# Editing a minibinder against phosphocarrier protein HPr

The target is phosphocarrier protein HPr.

Target sequence: MISYKYVVSDKQGLHATNAMSLCRAASDYESSITLKGERKSADCKNVLALMSLGARQGECLELLVEGPDEDQAAGFLQGLMRTIL

Starting binder sequence: SNNPGGSAAAFLSPEEIREVPRELRRALREFVDEFSAEELVDILKQVRAEFPNASEEDMEELAEIVEAKANQ

In silico complex, binder last:
């Protein structure tokens, strides 16, 4: 299991466009991928769950990745979050 | 695996961005019971704000799903 903490920098926070990008990327991997917010967690393969986190700029999110391809998934998703979130 | 969402996806193509409301409609129809009416209303507000030029048909269909849940 790989854990990565990231503070949201996007002024709109986690919203439909960046949630969709994250969801599509996460769906390419076999690993279980969870994004943990202050109030609840979301399966990164469910775009509605991601949007429902309501994460705002300045909130700390924790990415949790566990599975056969966890190294590849976590590496890509960490970079993607820094780019789009 | 291929990362089609990479830099261009931050970075969804214009076509992919235009299709996001339709993809969200499909997700709503499949997962509506996993969310409260309040959560779905908040999702709809996000979509309306983010896609002001989305087709009226797509936005009306999203709103109908959310309204049906809210009226349960």
């Amino acid at each position: 299991m790989i854990s990565y903490k990231y503070v949201v920098s996007d002024k709109q926070g986690l919203h439909a466009t960046n949630a969709m990008s994250l969801c599509r990327a996460a769906s390419d991997y076999e690993s279980s991928i969870t994004l943990k917010g202050e109030r609840k967690s979301a399966d990164c393969k469910n775009v509605l769950a991601l949007m429902s986190l309501g994460a705002r700029q300045g909130e700390c999110l924790e990415l949790l990745v566990e599975g056969p391809d966890e190294d590849q998934a976590a590496g890509f998703l960490q970079g993607l979050m820094r780019t789009i979130l | 695996s291929n990362n089609p969402g990479g830099s261009a996806a931050a970075f969804l193509s214009p076509e992919e961005i235009r299709e996001v409301p339709r993809e969200l409609r499909r997700a709503l129809r499949e997962f509506v019971d996993e969310f409260s009416a309040e959560e779905l209303v908040d999702i709809l507000k996000q979509v309306r704000a983010e896609f002001p030029n989305a087709s009226e048909e797509d936005m009306e269909e999203l709103a109908e799903i959310v309204e049906a849940k809210a009226n349960q």

All structures and binding changes described here come from a model's prediction of the interface, not from measurement.

## 1. E50R

E50R, in the binder's second helix, sends computed binding far below that of the starting design, our incumbent. The original Glu50 hydrogen-bonds to target His15 and Thr17 and to the backbone of Ala16 and Thr17, while resting against His15 and Ala16. With arginine, the model cannot place the binder reliably. A carboxylate accepts hydrogen bonds from backbone amides, whereas arginine is a donor, which probably makes it a poor substitute.

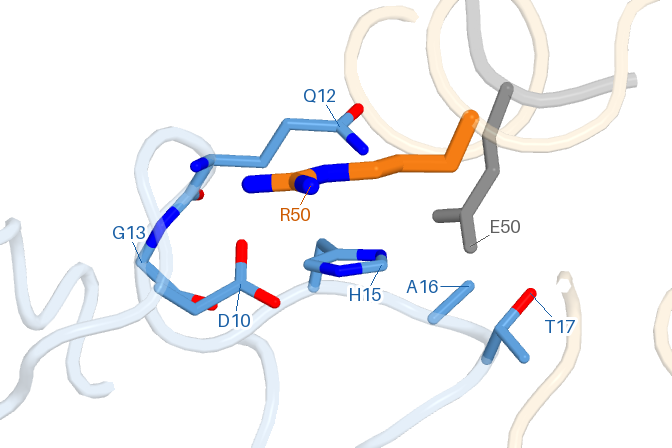
E50R overlaid on the incumbent's pose, with the old side chain gray, the new one orange, and target residues including His15, Ala16 and Thr17 blue. Throughout, dashed lines are the polar contacts of just the one model drawn; the description keeps to bonds found in a majority of the models.

## 2. F31V

With F31V, in the first helix, the design ranks lower than the incumbent. Phe31 lies against target Asn46, but valine only grazes Asn46 and Leu48. A new contact between binder Ala10 and target Phe76 does not make up the difference. Valine seems too short to engage this part of the surface.

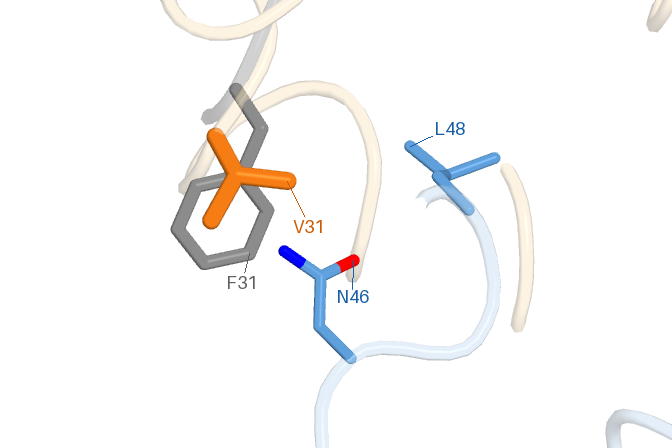
F31V beside target Asn46 and Leu48.

## 3. E50H

Predicted affinity is much lower with E50H. No dependable binding mode emerges to replace the one in which Glu50 meets target His15, Ala16 and Thr17. Histidine can form hydrogen bonds, but its mostly neutral ring presumably cannot reproduce the charge and geometry of a carboxylate.

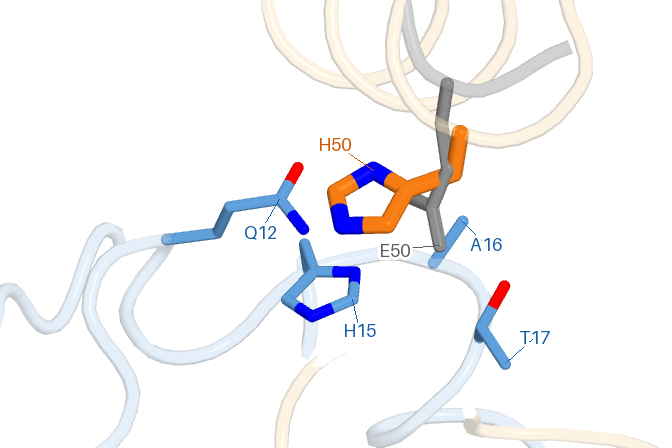
E50H laid onto the incumbent's pose, near target Gln12, His15, Ala16 and Thr17.

## 4. E50N

The E50N design also ranks far lower, and its position on the target is uncertain. Asparagine has an oxygen that can accept hydrogen bonds, yet it is shorter than glutamate and uncharged. Polarity alone appears insufficient for the backbone at target Ala16 and Thr17.

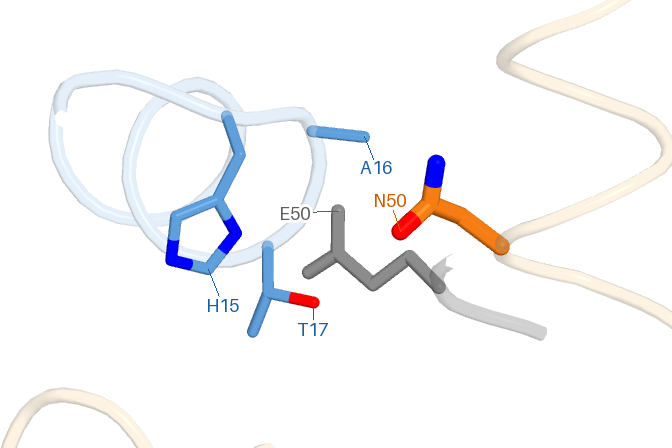
E50N with target His15, Ala16 and Thr17.

## 5. F35Y

F35Y, in the loop between the binder's first two helices, leaves computed binding about the same. Both rings sit against target Leu48 and Ala49. Tyrosine gives up the contact with Ser52 and adds a hydrogen bond to the Ala49 backbone, while binder Gln46 picks up target His15. The gains and losses may simply cancel, and the incumbent keeps Phe35.

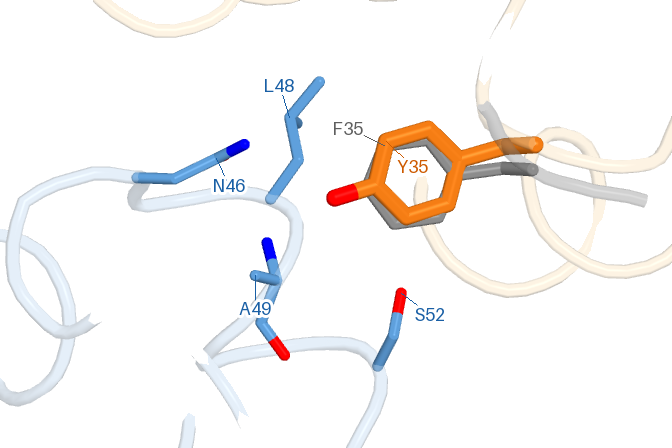
F35Y among target Asn46, Leu48, Ala49 and Ser52.

## 6. E16W

Computed binding drops steeply with E16W, in the first helix. Glu16 lies along target Arg24 and forms a salt bridge with it; the tryptophan variant yields no trustworthy complex. An aromatic ring can stack on arginine, but here the lost charge, the added bulk or both seem to outweigh any such benefit.

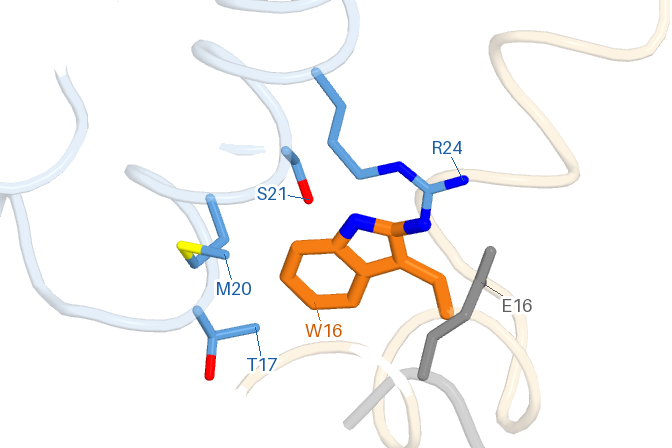
E16W near target Thr17, Met20, Ser21 and Arg24.

## 7. F51I

F51I, in the loop after the second helix, lowers predicted affinity. Phe51 covers target Ala16, whereas isoleucine makes no lasting contact with the target. Both side chains are hydrophobic, so the difference likely lies in reach and shape.

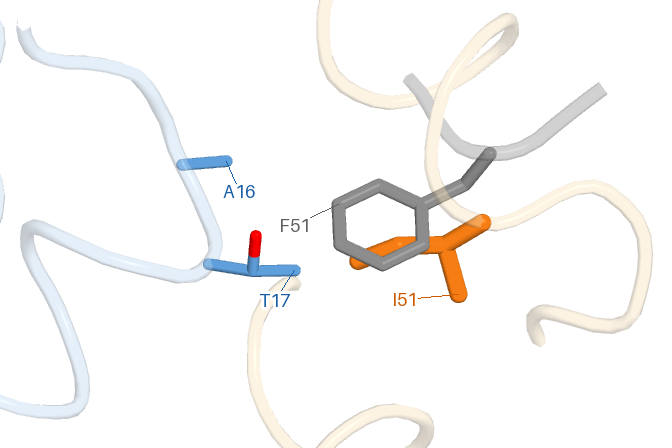
F51I next to target Ala16 and Thr17.

## 8. E34T

The design carrying E34T, at the end of the first helix, ranks lower. Glu34 only brushes target Asn46, and threonine has no consistent partner on the target. So small a change in contacts does not readily explain the result.

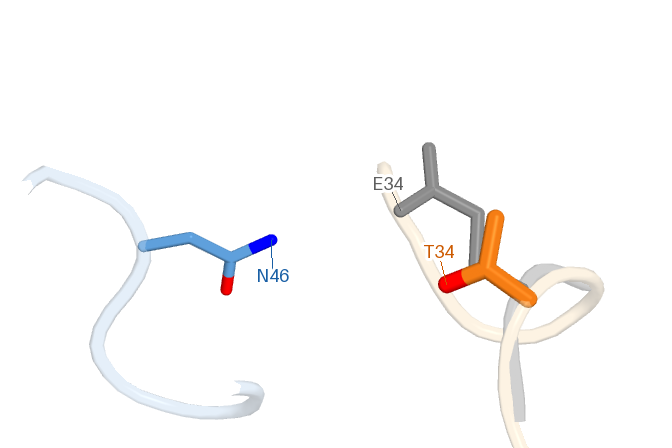
E34T and target Asn46.

## 9. A27M

With A27M, in the first helix, computed binding probably goes down. Ala27 rests on target Leu48; methionine reaches Asn46 as well, but the binder shifts. Binder Glu16 gains a backbone hydrogen bond to target Arg24, while binder Glu23 loses contact with target Met20. The larger side chain may fit only by displacing the helix, and Ala27 stays.

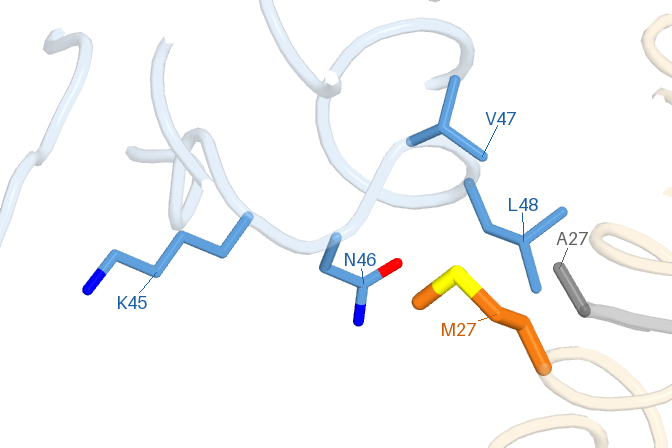
A27M alongside target Lys45, Asn46, Val47 and Leu48.

## 10. E16K

E16K gives a far lower predicted affinity. The edit puts a positive charge where glutamate pairs with target Arg24, and the model no longer settles on a binding mode. Repulsion may contribute, but neutral tryptophan also fares badly, which points to the missing salt bridge as the shared cause.

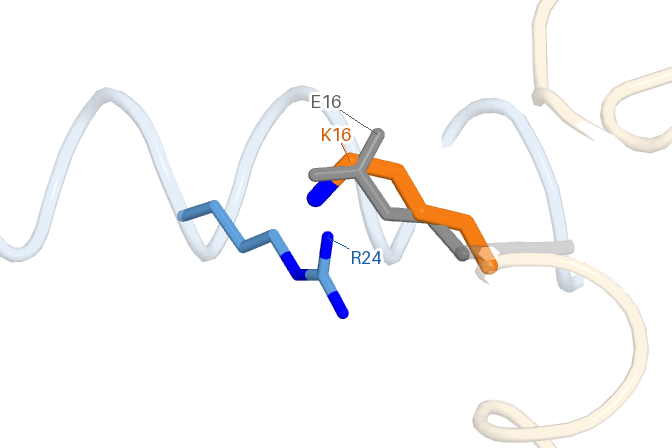
E16K superimposed on the incumbent's pose, beside target Arg24.

## 11. L12V

L12V, in the loop before the first helix, ranks far below the incumbent. Leu12 nestles against target Met20 and Arg24, while the valine variant cannot be placed with confidence. Valine is a carbon shorter and branches closer to the backbone, so it may fail to span those two residues. Even a conservative edit can be costly.

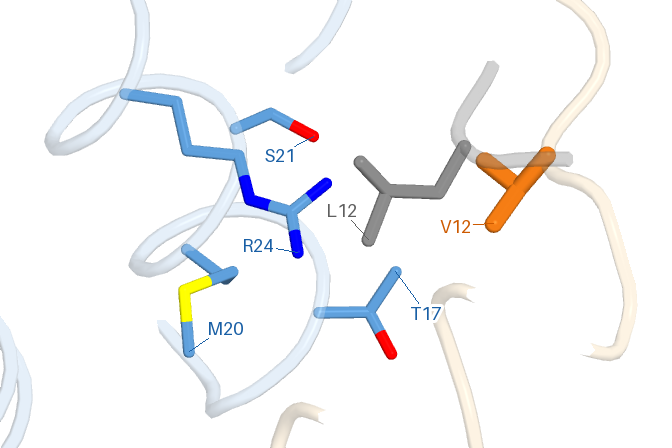
L12V laid onto the incumbent's pose, with target Thr17, Met20, Ser21 and Arg24.

## 12. L28F

With L28F, in the first helix, computed binding goes up sharply. Phenylalanine lies against target Leu48, just as leucine does, and the changes in partners occur elsewhere. Binder Ser7 and Ala10 now touch target Phe76, Ala10 gains a backbone hydrogen bond to target Ser21, and binder Phe35 loses target Ser52.

One reading is that the larger ring fills the space around Leu48 better and helps seat the binder's N-terminal segment, though the contacts do not show how the two are linked. This design becomes the incumbent, and L28F is carried forward.

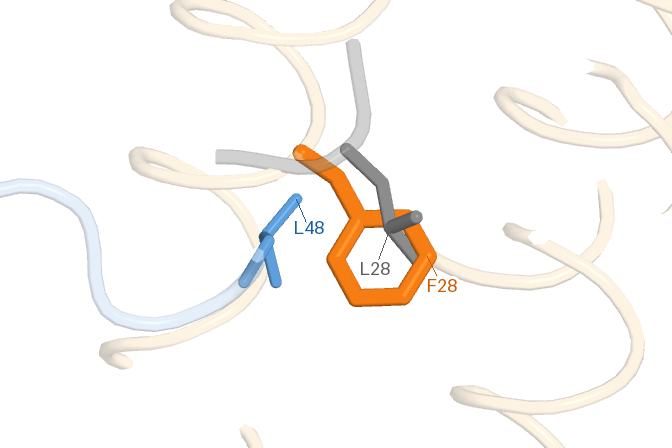
L28F beside target Leu48.

## 13. V20Q

Adding V20Q makes predicted affinity much lower than the new incumbent's. Val20, in the first helix, presses against target Met20; with glutamine, the arrangement of the complex becomes uncertain. A longer side chain ending in a polar amide is probably a poor match for the hydrophobic methionine.

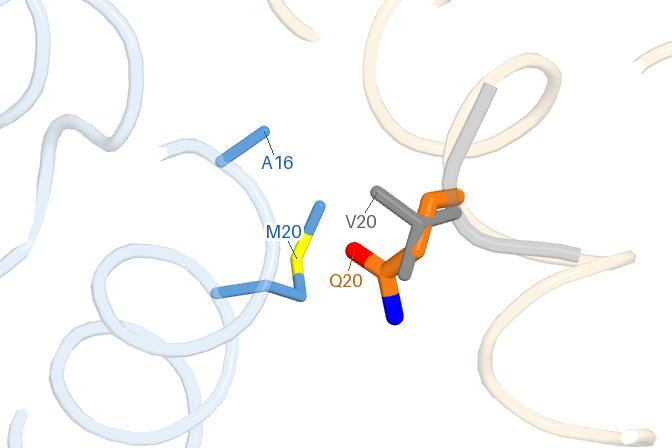
V20Q overlaid on the incumbent's pose, near target Ala16 and Met20.

## 14. E50M

The E50M design ranks far lower, and no reliable complex is predicted. Methionine is unbranched and roughly as long as glutamate, but it cannot supply the same hydrogen bonds to target His15, Ala16 and Thr17. This suggests that filling the space is not enough.

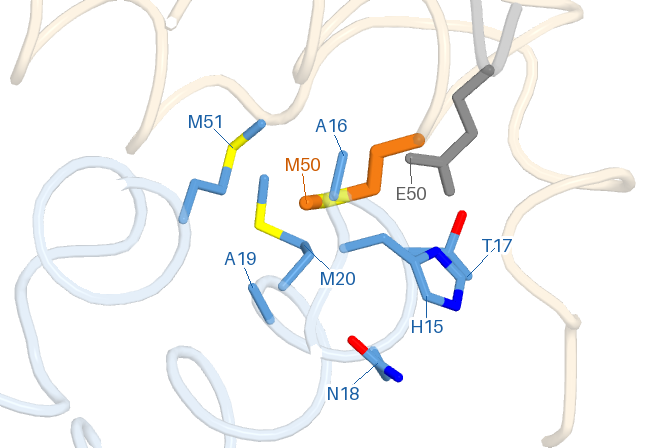
E50M laid onto the incumbent's pose, among target residues including His15, Ala16, Thr17 and Met51.

## 15. L24M

L24M, in the first helix, brings a large fall in computed binding. In the incumbent, Leu24 contacts target Met20 and Val47. Methionine keeps target Val47 but trades Met20 for Met51. Since the position stays hydrophobic, the likely issue is fit: branched leucine may sit more snugly than a flexible, linear chain.

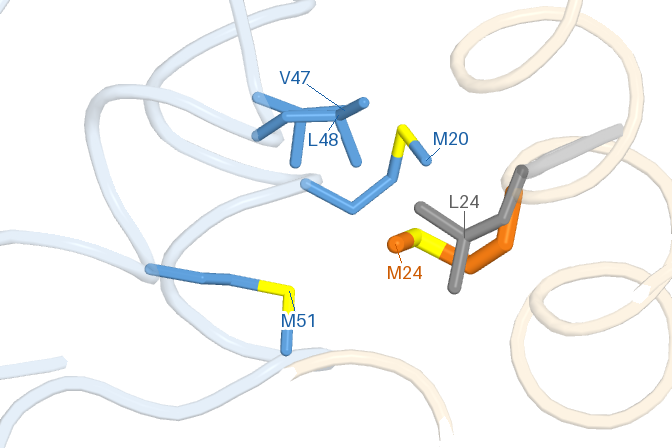
L24M amid target Met20, Val47, Leu48 and Met51.

## 16. V47G

Predicted affinity is far lower after V47G, in the second helix. The binder's Val47 makes only glancing contact with target Met51. With glycine, the binder adopts a different pose, in which this position skims target Leu48. Glycine removes a side chain and tends to destabilize helices, so valine may matter mainly by supporting the binder's own shape.

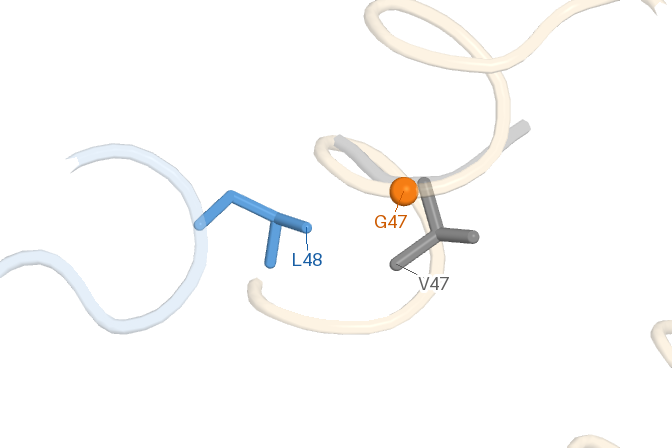
V47G near target Leu48, with the old binder laid onto the new pose.

## 17. E50V

E50V ranks far below the incumbent and leaves the binder without a convincing placement. Short, nonpolar valine has no side-chain group to hydrogen-bond with target His15, Ala16 or Thr17. Positive, polar and hydrophobic replacements have all fared alike here, which argues for a specific need for the carboxylate.

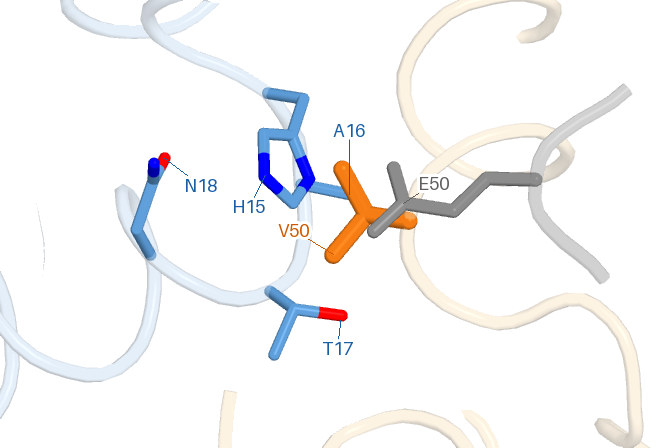
E50V superimposed on the incumbent's pose, with target His15, Ala16, Thr17 and Asn18.

## 18. A27I

Computed binding goes down markedly with A27I. Isoleucine retains alanine's contact with target Leu48 and adds target Val47, so the contacts alone do not explain the drop. Together with the probable loss from methionine, the result suggests a close approach between the two proteins that suits a small side chain.

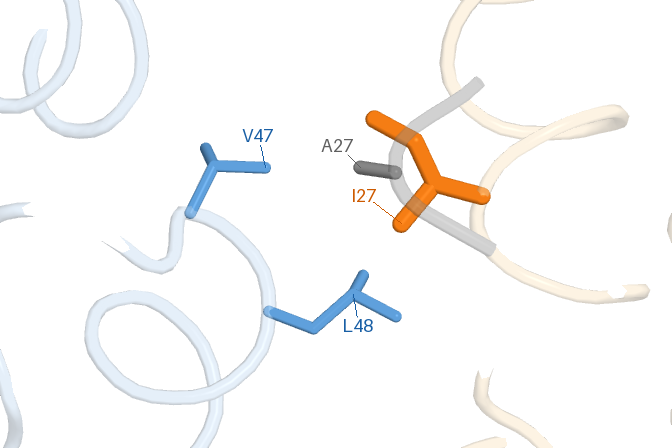
A27I against target Val47 and Leu48.

## 19. F31E

F31E raises predicted affinity. Where Phe31 leans on target Asn46, glutamate forms a hydrogen bond with it, and the incumbent's hydrogen bond from binder Glu34 to Asn46 disappears. A carboxylate is a natural partner for the asparagine amide, and position 31 may offer the better geometry. Recall that valine scarcely reaches this residue: length and polarity both seem to count. The edit is kept, making this design the incumbent.

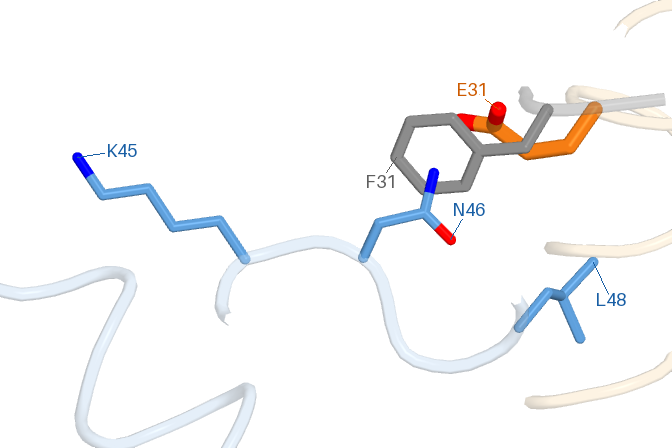
F31E with target Lys45, Asn46 and Leu48.

## The best design

The best design combines L28F and F31E. It ranks far higher than the starting design, and its interface is predicted with confidence.

Final binder sequence: SNNPGGSAAAFLSPEEIREVPRELRRAFREEVDEFSAEELVDILKQVRAEFPNASEEDMEELAEIVEAKANQ

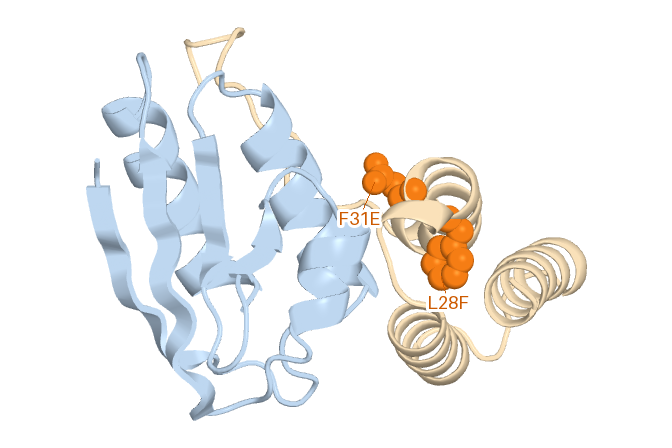
The whole final complex, with the target pale blue, the binder pale orange, and the side chains from L28F and F31E as orange spheres.

## What HPr wants from a binder

The predictions favor glutamate at three binder positions. Glu50 hydrogen-bonds to the target's His15–Thr17 segment and tolerates none of the replacements tried. Glu16 forms a salt bridge with target Arg24, and neither tryptophan nor lysine stands in for it. Glu31 gives target Asn46 a hydrogen-bonding partner.

Between these polar sites, the predictions favor closely fitted hydrophobic side chains. Binder Leu12, Val20 and Leu24 gather around target Met20, while target Leu48 is best met by a small Ala27 and an aromatic Phe28. Binder position 35 accepts phenylalanine or tyrosine, and position 51 prefers phenylalanine to isoleucine. Other contacts remain untested by edits: binder Ala10 and Phe11 cover the target's C-terminal helix, binder Ile43 and Gln46 meet target Met51, and binder Glu39 pairs with target Lys40.

On the binder, the predictions argue against removing the carboxylates at 16 and 50, shortening 12 or 31 to valine, putting glutamine at 20 or methionine at 24, and enlarging 27. They also favor keeping binder Glu34 and Val47, whose replacement lowers computed binding even when they hardly contact the target.